Student: The target is a Mur ligase C-terminal domain-containing protein from Cyclobacteriaceae: MINTMAAIAAARSIGLEWAGISAALQNFVNAPHRLEYVGSISGVEFYNDSKATNVDAVWYALDSFEKPLILIMGGTDKGNDYSQIDELVRNKVKTIVALGIDNSKIEKHFKGYAKDVASTDSVFNAIEIAFMKAKPGDVVLLSPACASFDLFKNYEDRGDRFKEAFHALKNKVESNQKAST

The starting design is a 67-residue minibinder: NERLREEFAELMREYVRLNTEFQAKLKKMAENGGSGSLEELMEIFELAREMRITLDQMDVVEDLMNQ

This is the structural model for those sequences.
Amino acid sequence: MINTMAAIAAARSIGLEWAGISAALQNFVNAPHRLEYVGSISGVEFYNDSKATNVDAVWYALDSFEKPLILIMGGTDKGNDYSQIDELVRNKVKTIVALGIDNSKIEKHFKGYAKDVASTDSVFNAIEIAFMKAKPGDVVLLSPACASFDLFKNYEDRGDRFKEAFHALKNKVESNQKAST
Amino acid sequence: NERLREEFAELMREYVRLNTEFQAKLKKMAENGGSGSLEELMEIFELAREMRITLDQMDVVEDLMNQ
Repeated sequence: MINTMAAIAAARSIGLEWAGISAALQNFVNAPHRLEYVGSISGVEFYNDSKATNVDAVWYALDSFEKPLILIMGGTDKGNDYSQIDELVRNKVKTIVALGIDNSKIEKHFKGYAKDVASTDSVFNAIEIAFMKAKPGDVVLLSPACASFDLFKNYEDRGDRFKEAFHALKNKVESNQKAST
Repeated sequence: NERLREEFAELMREYVRLNTEFQAKLKKMAENGGSGSLEELMEIFELAREMRITLDQMDVVEDLMNQ
């Protein structure tokens, strides 16, 4: 499978437009909802880790980035122990954007660890907040630590809505930039 | 198992490193209208190959961790 996909991508690069080749390569390396690179806006990179439905998974995600993070987290909590990521949050996370119907446990827990905690029940609002808090070189990471059933059908739906919100935001920002020039 | 956890963490770090370089090269190629040299194309393909291998290894290690 993998060698076949690489051979197909190489063959297409000889006779195909770059946009098609780039799309095929992105699809070839895609791992939907597992640290999935979504894109960038104004030097801020966006990652979809919606498959992270427990705190252990978020630990691995936070550990893997060296750049400053804005972390979108939250959802349906079934006795999570967030203390496992306290040190990584203190060292790497500029802002937590809590995304869920009831964000009180996350807000209470991280009050002393994160410099900034915002709260919303809308993934579109969450990504806008995250972008407003970010600077070029920062990473916006959806790594929820929670099941998704309070707002979404499943974790795939959560990740898909996050990507939809990213593209809506990107279009909005780029349209404003063109209008200003 | 602690060894498997360490291996999974290393694979995730490697994936993020590879993807950062891959996306930067794709962006540069797009800015050039897709008219990169054969060497530049080969570099992009090698990064994609390494990323796929890393992702597959992460799947194997994660499955072992969940047994």

How does it sit?

Tutor: Its two helices lie along a largely hydrophobic stretch of the target, including Trp18, Leu25, Phe28, Val29, Leu35 and Tyr60, with salt bridges to target Asp63 and Arg34. All structures and outcomes here are computed predictions, untested by experiment.

Student: What does A9Y/L26T do in helix 1?

Tutor: The modelled interaction gets weaker, so the starting design remains the reference. Binder Tyr9 meets target Tyr60 as alanine does, while the smaller Thr26 keeps target Trp18 but loses Gln26. Binder Phe8 also leaves target Tyr60. Either swap could be responsible.

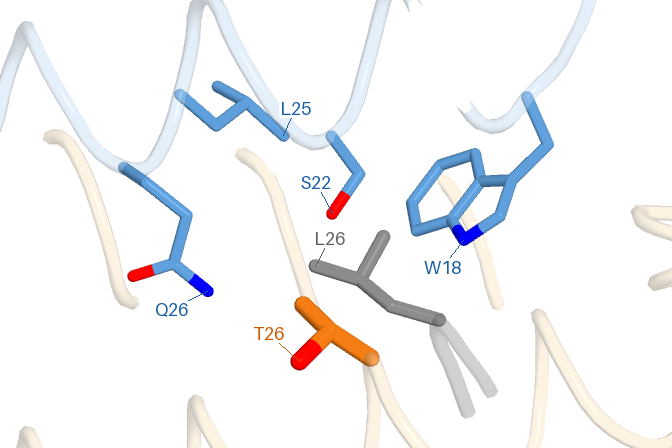
L26T beside target Trp18 and Gln26, with the old side chain gray, the new one orange and target residues blue. Each close-up shows one of several predicted models, with close polar atoms joined by dashes; some don't hold up in repeat predictions, and the text doesn't count them.

Student: And M29V, further along that helix?

Tutor: It is predicted to be neutral and is not kept. Both side chains rest against target Trp18, so a shorter hydrophobic group apparently suffices.

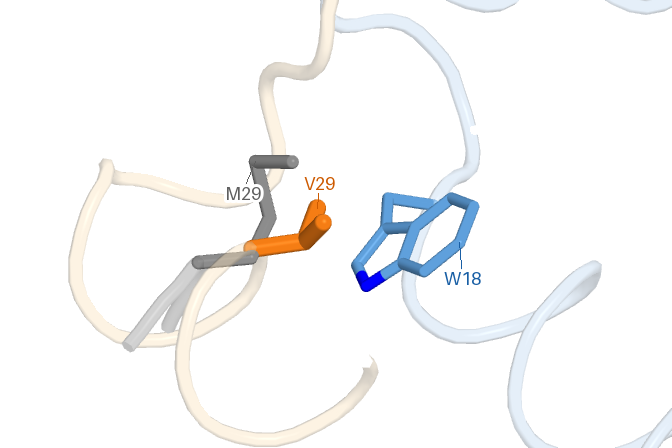
M29V beside target Trp18.

Student: What about F45W in helix 2?

Tutor: The predicted effect is negligible, so phenylalanine stays. Tryptophan keeps target Leu25 and adds Thr4, Met5 and Phe28, but a wider footprint need not mean a better design.

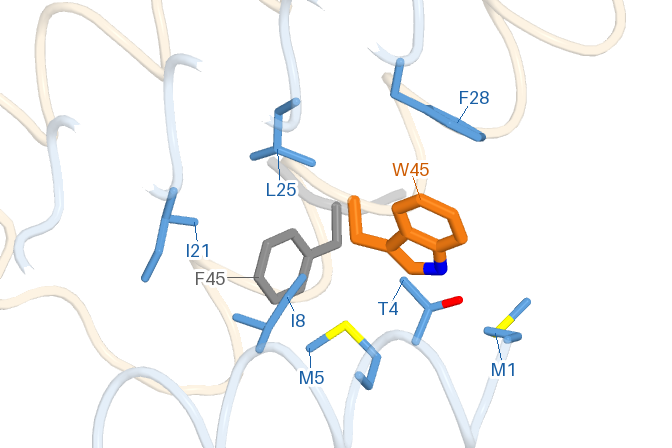
F45W among target Thr4, Met5, Leu25 and Phe28.

Student: How does R13N fare in helix 1?

Tutor: This mutant is predicted to be deleterious. Binder Arg13 forms a salt bridge with target Asp63 and lies against Ser64. Asparagine only grazes them, probably being too short, and has no charge to offer.

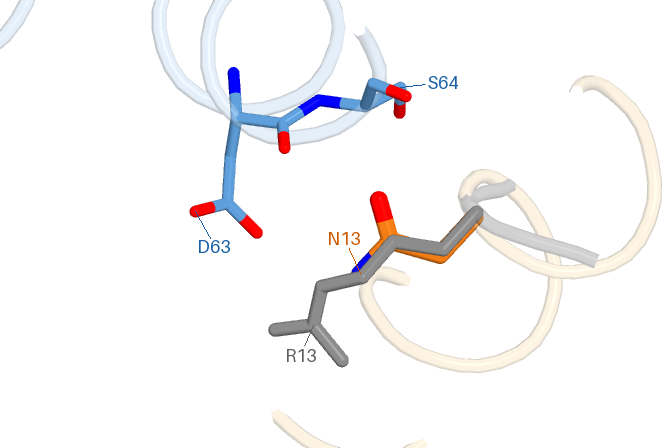
R13N near target Asp63 and Ser64.

Student: And M51Q in helix 2?

Tutor: The modelled interface improves, and this mutant becomes the reference. Glutamine, similar in length to methionine but polar, still touches target Val29. Binder Tyr15 gains target Leu35 while binder Met58 loses target Arg34, so the contacts offer no clear explanation.

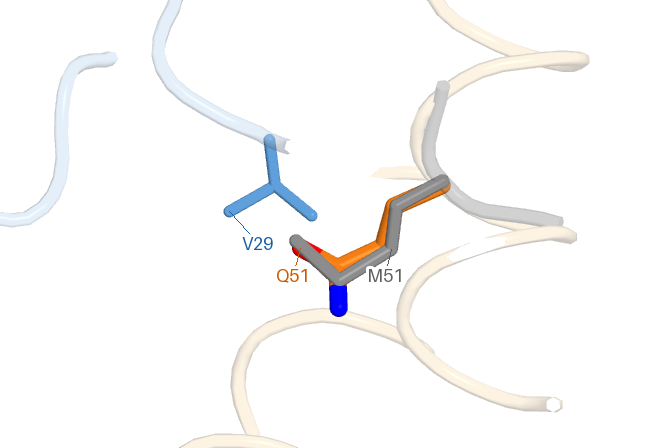
M51Q beside target Val29.

Student: What happens with A30D in helix 1?

Tutor: The modelled interface is about as good, and alanine stays. Where alanine skims target Trp18, aspartate hydrogen-bonds to Trp18 and Ser22. Those bonds may only repay the cost of shedding water.

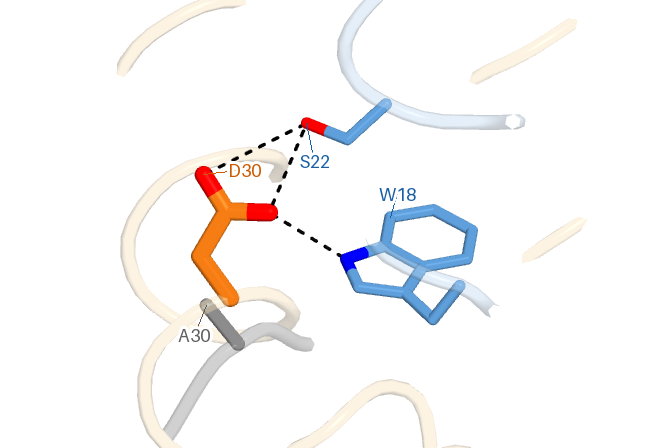
A30D near target Trp18 and Ser22.

Student: And Y15W/A48Q, one swap in each helix?

Tutor: The predicted effect is strongly negative. Binder Trp15 preserves tyrosine's contacts with target Leu35. Binder Gln48 trades alanine's contact with target Phe28 for Leu25 and Val29, hydrogen-bonding to the Leu25 backbone. Binder Phe22 loses target Val29, which suggests crowding, though neither swap is isolated.

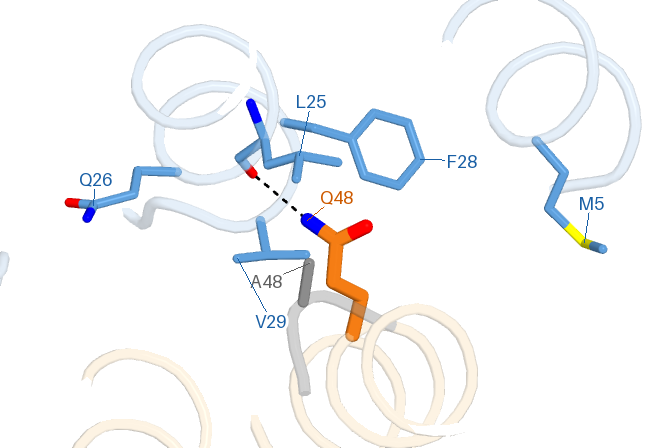
A48Q among target Leu25, Phe28 and Val29.

Student: What does F8W do in helix 1?

Tutor: The modelled interaction gets much weaker. Tryptophan keeps phenylalanine's contact with target Tyr60 and also reaches Arg34. The bigger ring may fit awkwardly there, but the contacts alone don't explain the drop.

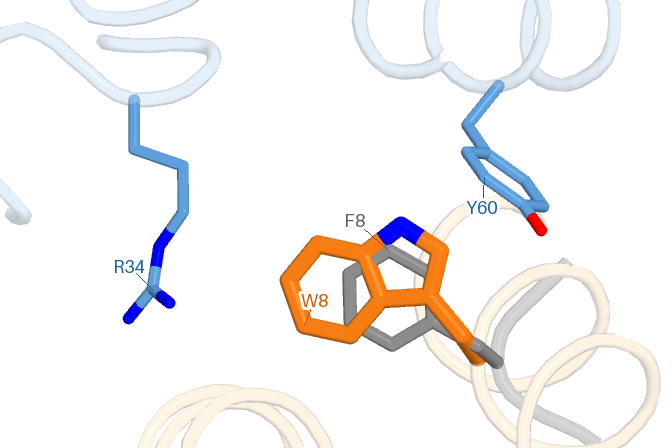
F8W near target Arg34 and Tyr60.

Student: How about V16K/A30S, also in helix 1?

Tutor: The modelled interface deteriorates. Binder Ser30 gains a hydrogen bond to target Trp18. Binder Lys16 keeps valine's partners, target Ser64 and Phe65, and adds Tyr47, which loses its hydrogen bond to binder Asn19. A long, charged chain may disturb this aromatic patch, though serine could contribute too.

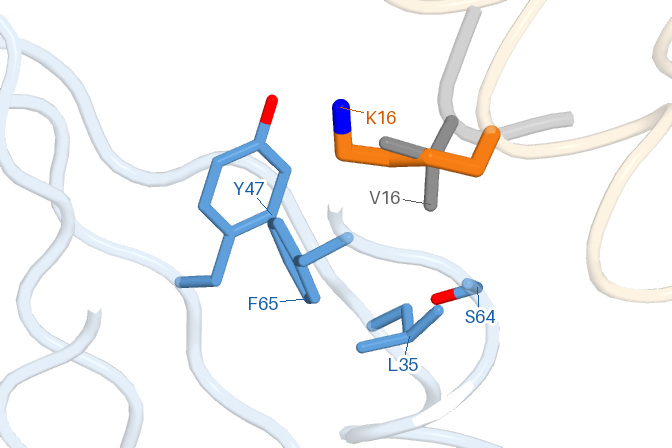
V16K among target Tyr47, Ser64 and Phe65.

Student: And L41Q/R49D in helix 2?

Tutor: The pair is predicted to be neutral and is not adopted. Binder Gln41 retains target Trp18 but loses Arg12. Binder position 49 hardly reaches the target with either charge, perhaps explaining why reversal is tolerated.

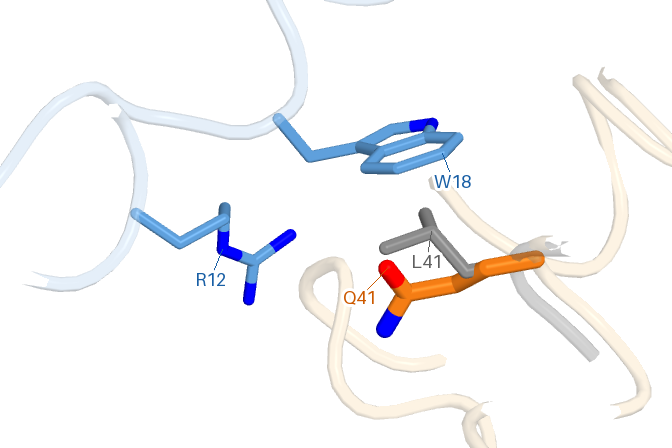
L41Q near target Arg12 and Trp18.

Student: What about R13S?

Tutor: The modelled interface deteriorates sharply. Serine touches target Ser64 but cannot form the salt bridge to Asp63, and binder Ala9, Val16 and Asn19 lose contacts too. Together with R13N, this suggests arginine anchors helix 1.

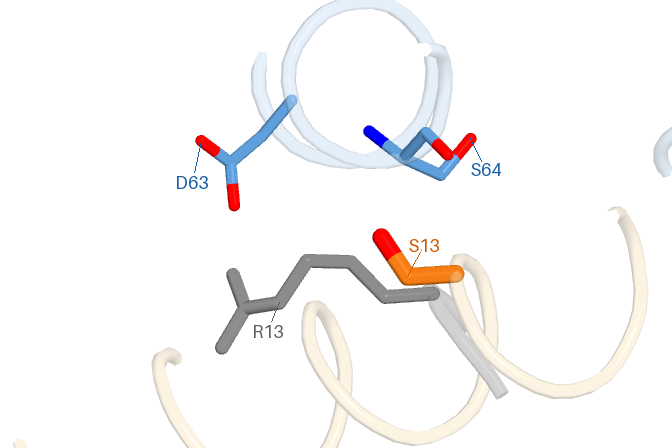
R13S near target Asp63 and Ser64.

Student: And G34Y/E46W, in the loop and helix 2?

Tutor: The modelled interaction hardly changes, so the reference stands. Binder Tyr34 exchanges glycine's backbone hydrogen bond to target Arg12 for contact with Trp18 and Ala19. Binder position 46 has no lasting target contact either way.

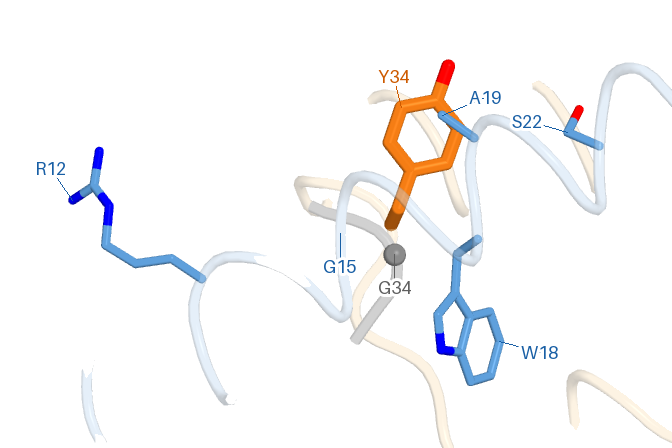
G34Y near target Arg12, Trp18 and Ala19.

Student: How does L26S/A48M fare?

Tutor: It is predicted to be strongly deleterious. Binder Ser26 replaces leucine's packing against target Trp18 and Gln26 with hydrogen bonds to Trp18 and Ser22. Binder Met48 spreads from target Phe28 onto Leu25 and Val29. Lost hydrophobic cover, crowding or both could be responsible.

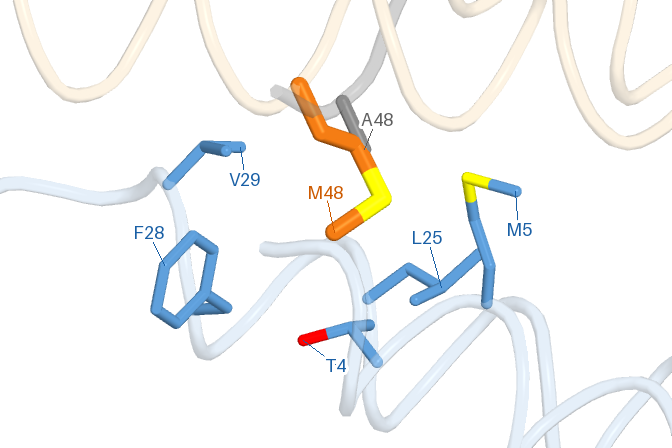
A48M among target Leu25, Phe28 and Val29.

Student: What does M12Y/F22M do in helix 1?

Tutor: The predicted effect is negative. Binder Tyr12 keeps target Leu35, Tyr60 and Ser64 and adds Ala61. Binder Met22 merely brushes target Gln26 and Val29, whereas the phenylalanine ring sits against Leu25 and Val29.

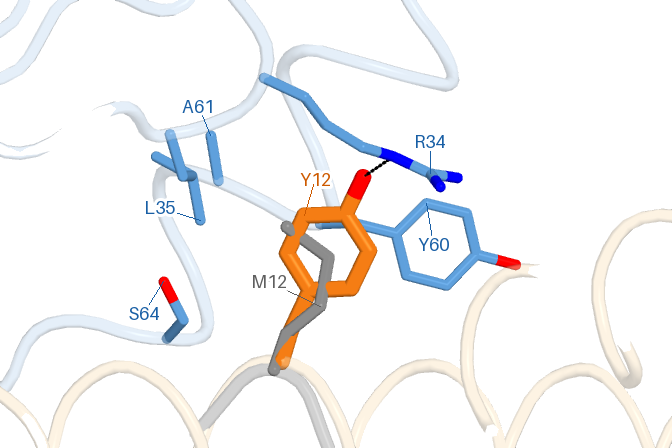
M12Y among target Leu35, Tyr60, Ala61 and Ser64.

Student: And M12Y alone?

Tutor: It is predicted to be neutral, and methionine stays. Tyrosine makes the same contacts as in the double mutant, which points to F22M, and probably its lost ring packing, as the cause of that decline.

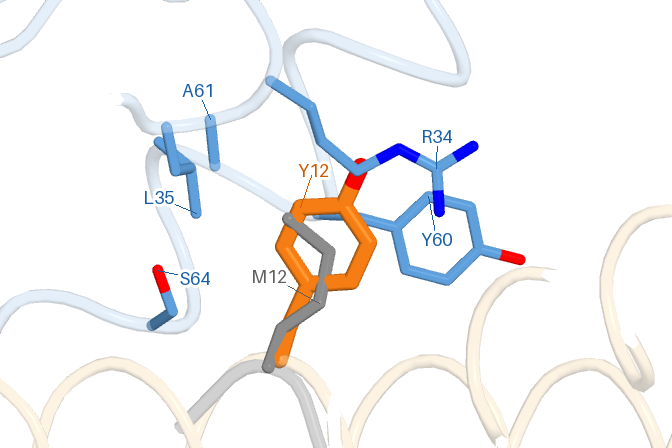
M12Y with target Arg34, Leu35, Tyr60 and Ala61.

Student: What about R5F/I44L, one in each helix?

Tutor: The modelled interaction gets weaker. Binder Phe5 replaces arginine's hydrogen bond to target Tyr60 with packing against Trp59 and Tyr60. Binder Leu44 keeps target Trp18 and adds Leu25. The lost bond or the altered branching might matter, but the swaps cannot be separated.

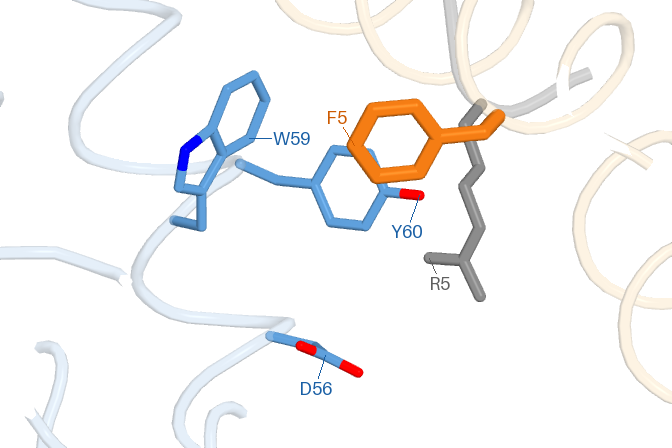
R5F near target Asp56, Trp59 and Tyr60.

Student: And T20D/D59N, again one in each?

Tutor: The modelled interaction gets stronger, and both swaps join M51Q in the reference. Binder Asp20 forms a salt bridge with target Lys67, which threonine scarcely reaches, although the like-charged target Glu45 is close. Binder Asn59 gives up a salt bridge to target Arg34, and binder Tyr15 gains a hydrogen bond to the backbone of target Val29. The new charge pair plausibly helps, but neither swap can be credited alone.

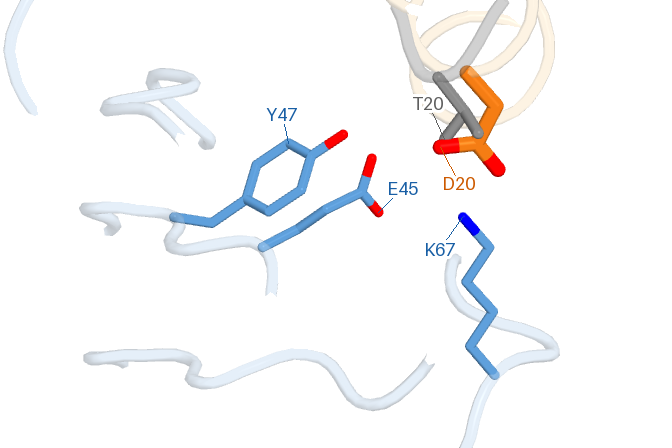
T20D near target Glu45, Tyr47 and Lys67.

Student: What does R3A do, early in helix 1?

Tutor: The predicted effect is neutral, so it is not kept. Neither side chain makes a persistent contact with the target, which probably explains the indifference.

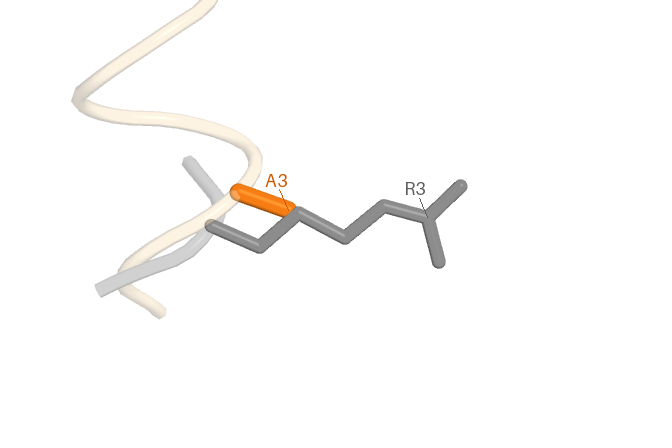
R3A, with no target residue close enough to draw.

Student: Which design comes out best overall?

Tutor: M51Q/T20D/D59N, whose interface is confidently predicted and improves on the start: NERLREEFAELMREYVRLNDEFQAKLKKMAENGGSGSLEELMEIFELAREQRITLDQMNVVEDLMNQ

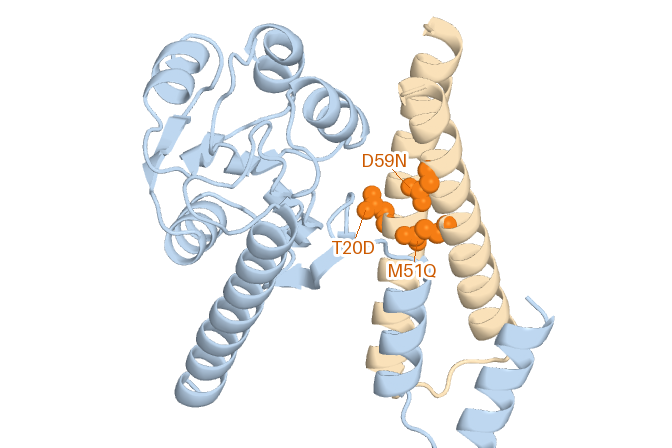
The final complex, target pale blue and binder pale orange, with the swapped side chains as orange spheres.

Student: So what does this target want from a binder?

Tutor: The predictions favor well-fitted hydrophobic side chains: binder Phe8 against target Tyr60, binder Phe22 against target Leu25 and Val29, and methionine or tyrosine at binder position 12. Less certainly, because the evidence comes from paired swaps, they favor binder Leu26 on target Trp18, binder Val16 by target Phe65, and a small binder Ala48 against target Phe28.

Among polar residues, they favor binder Arg13 paired with target Asp63, binder Gln51 beside target Val29, and the binder combination of Asp20 and Asn59, with the aspartate facing target Lys67.

In the binder, they argue against shortening Arg13, enlarging Phe8 to tryptophan or removing the Phe22 ring, and possibly against bulk at 48, lysine at 16 or small polar residues at 26. Extra contacts alone often bring no predicted gain.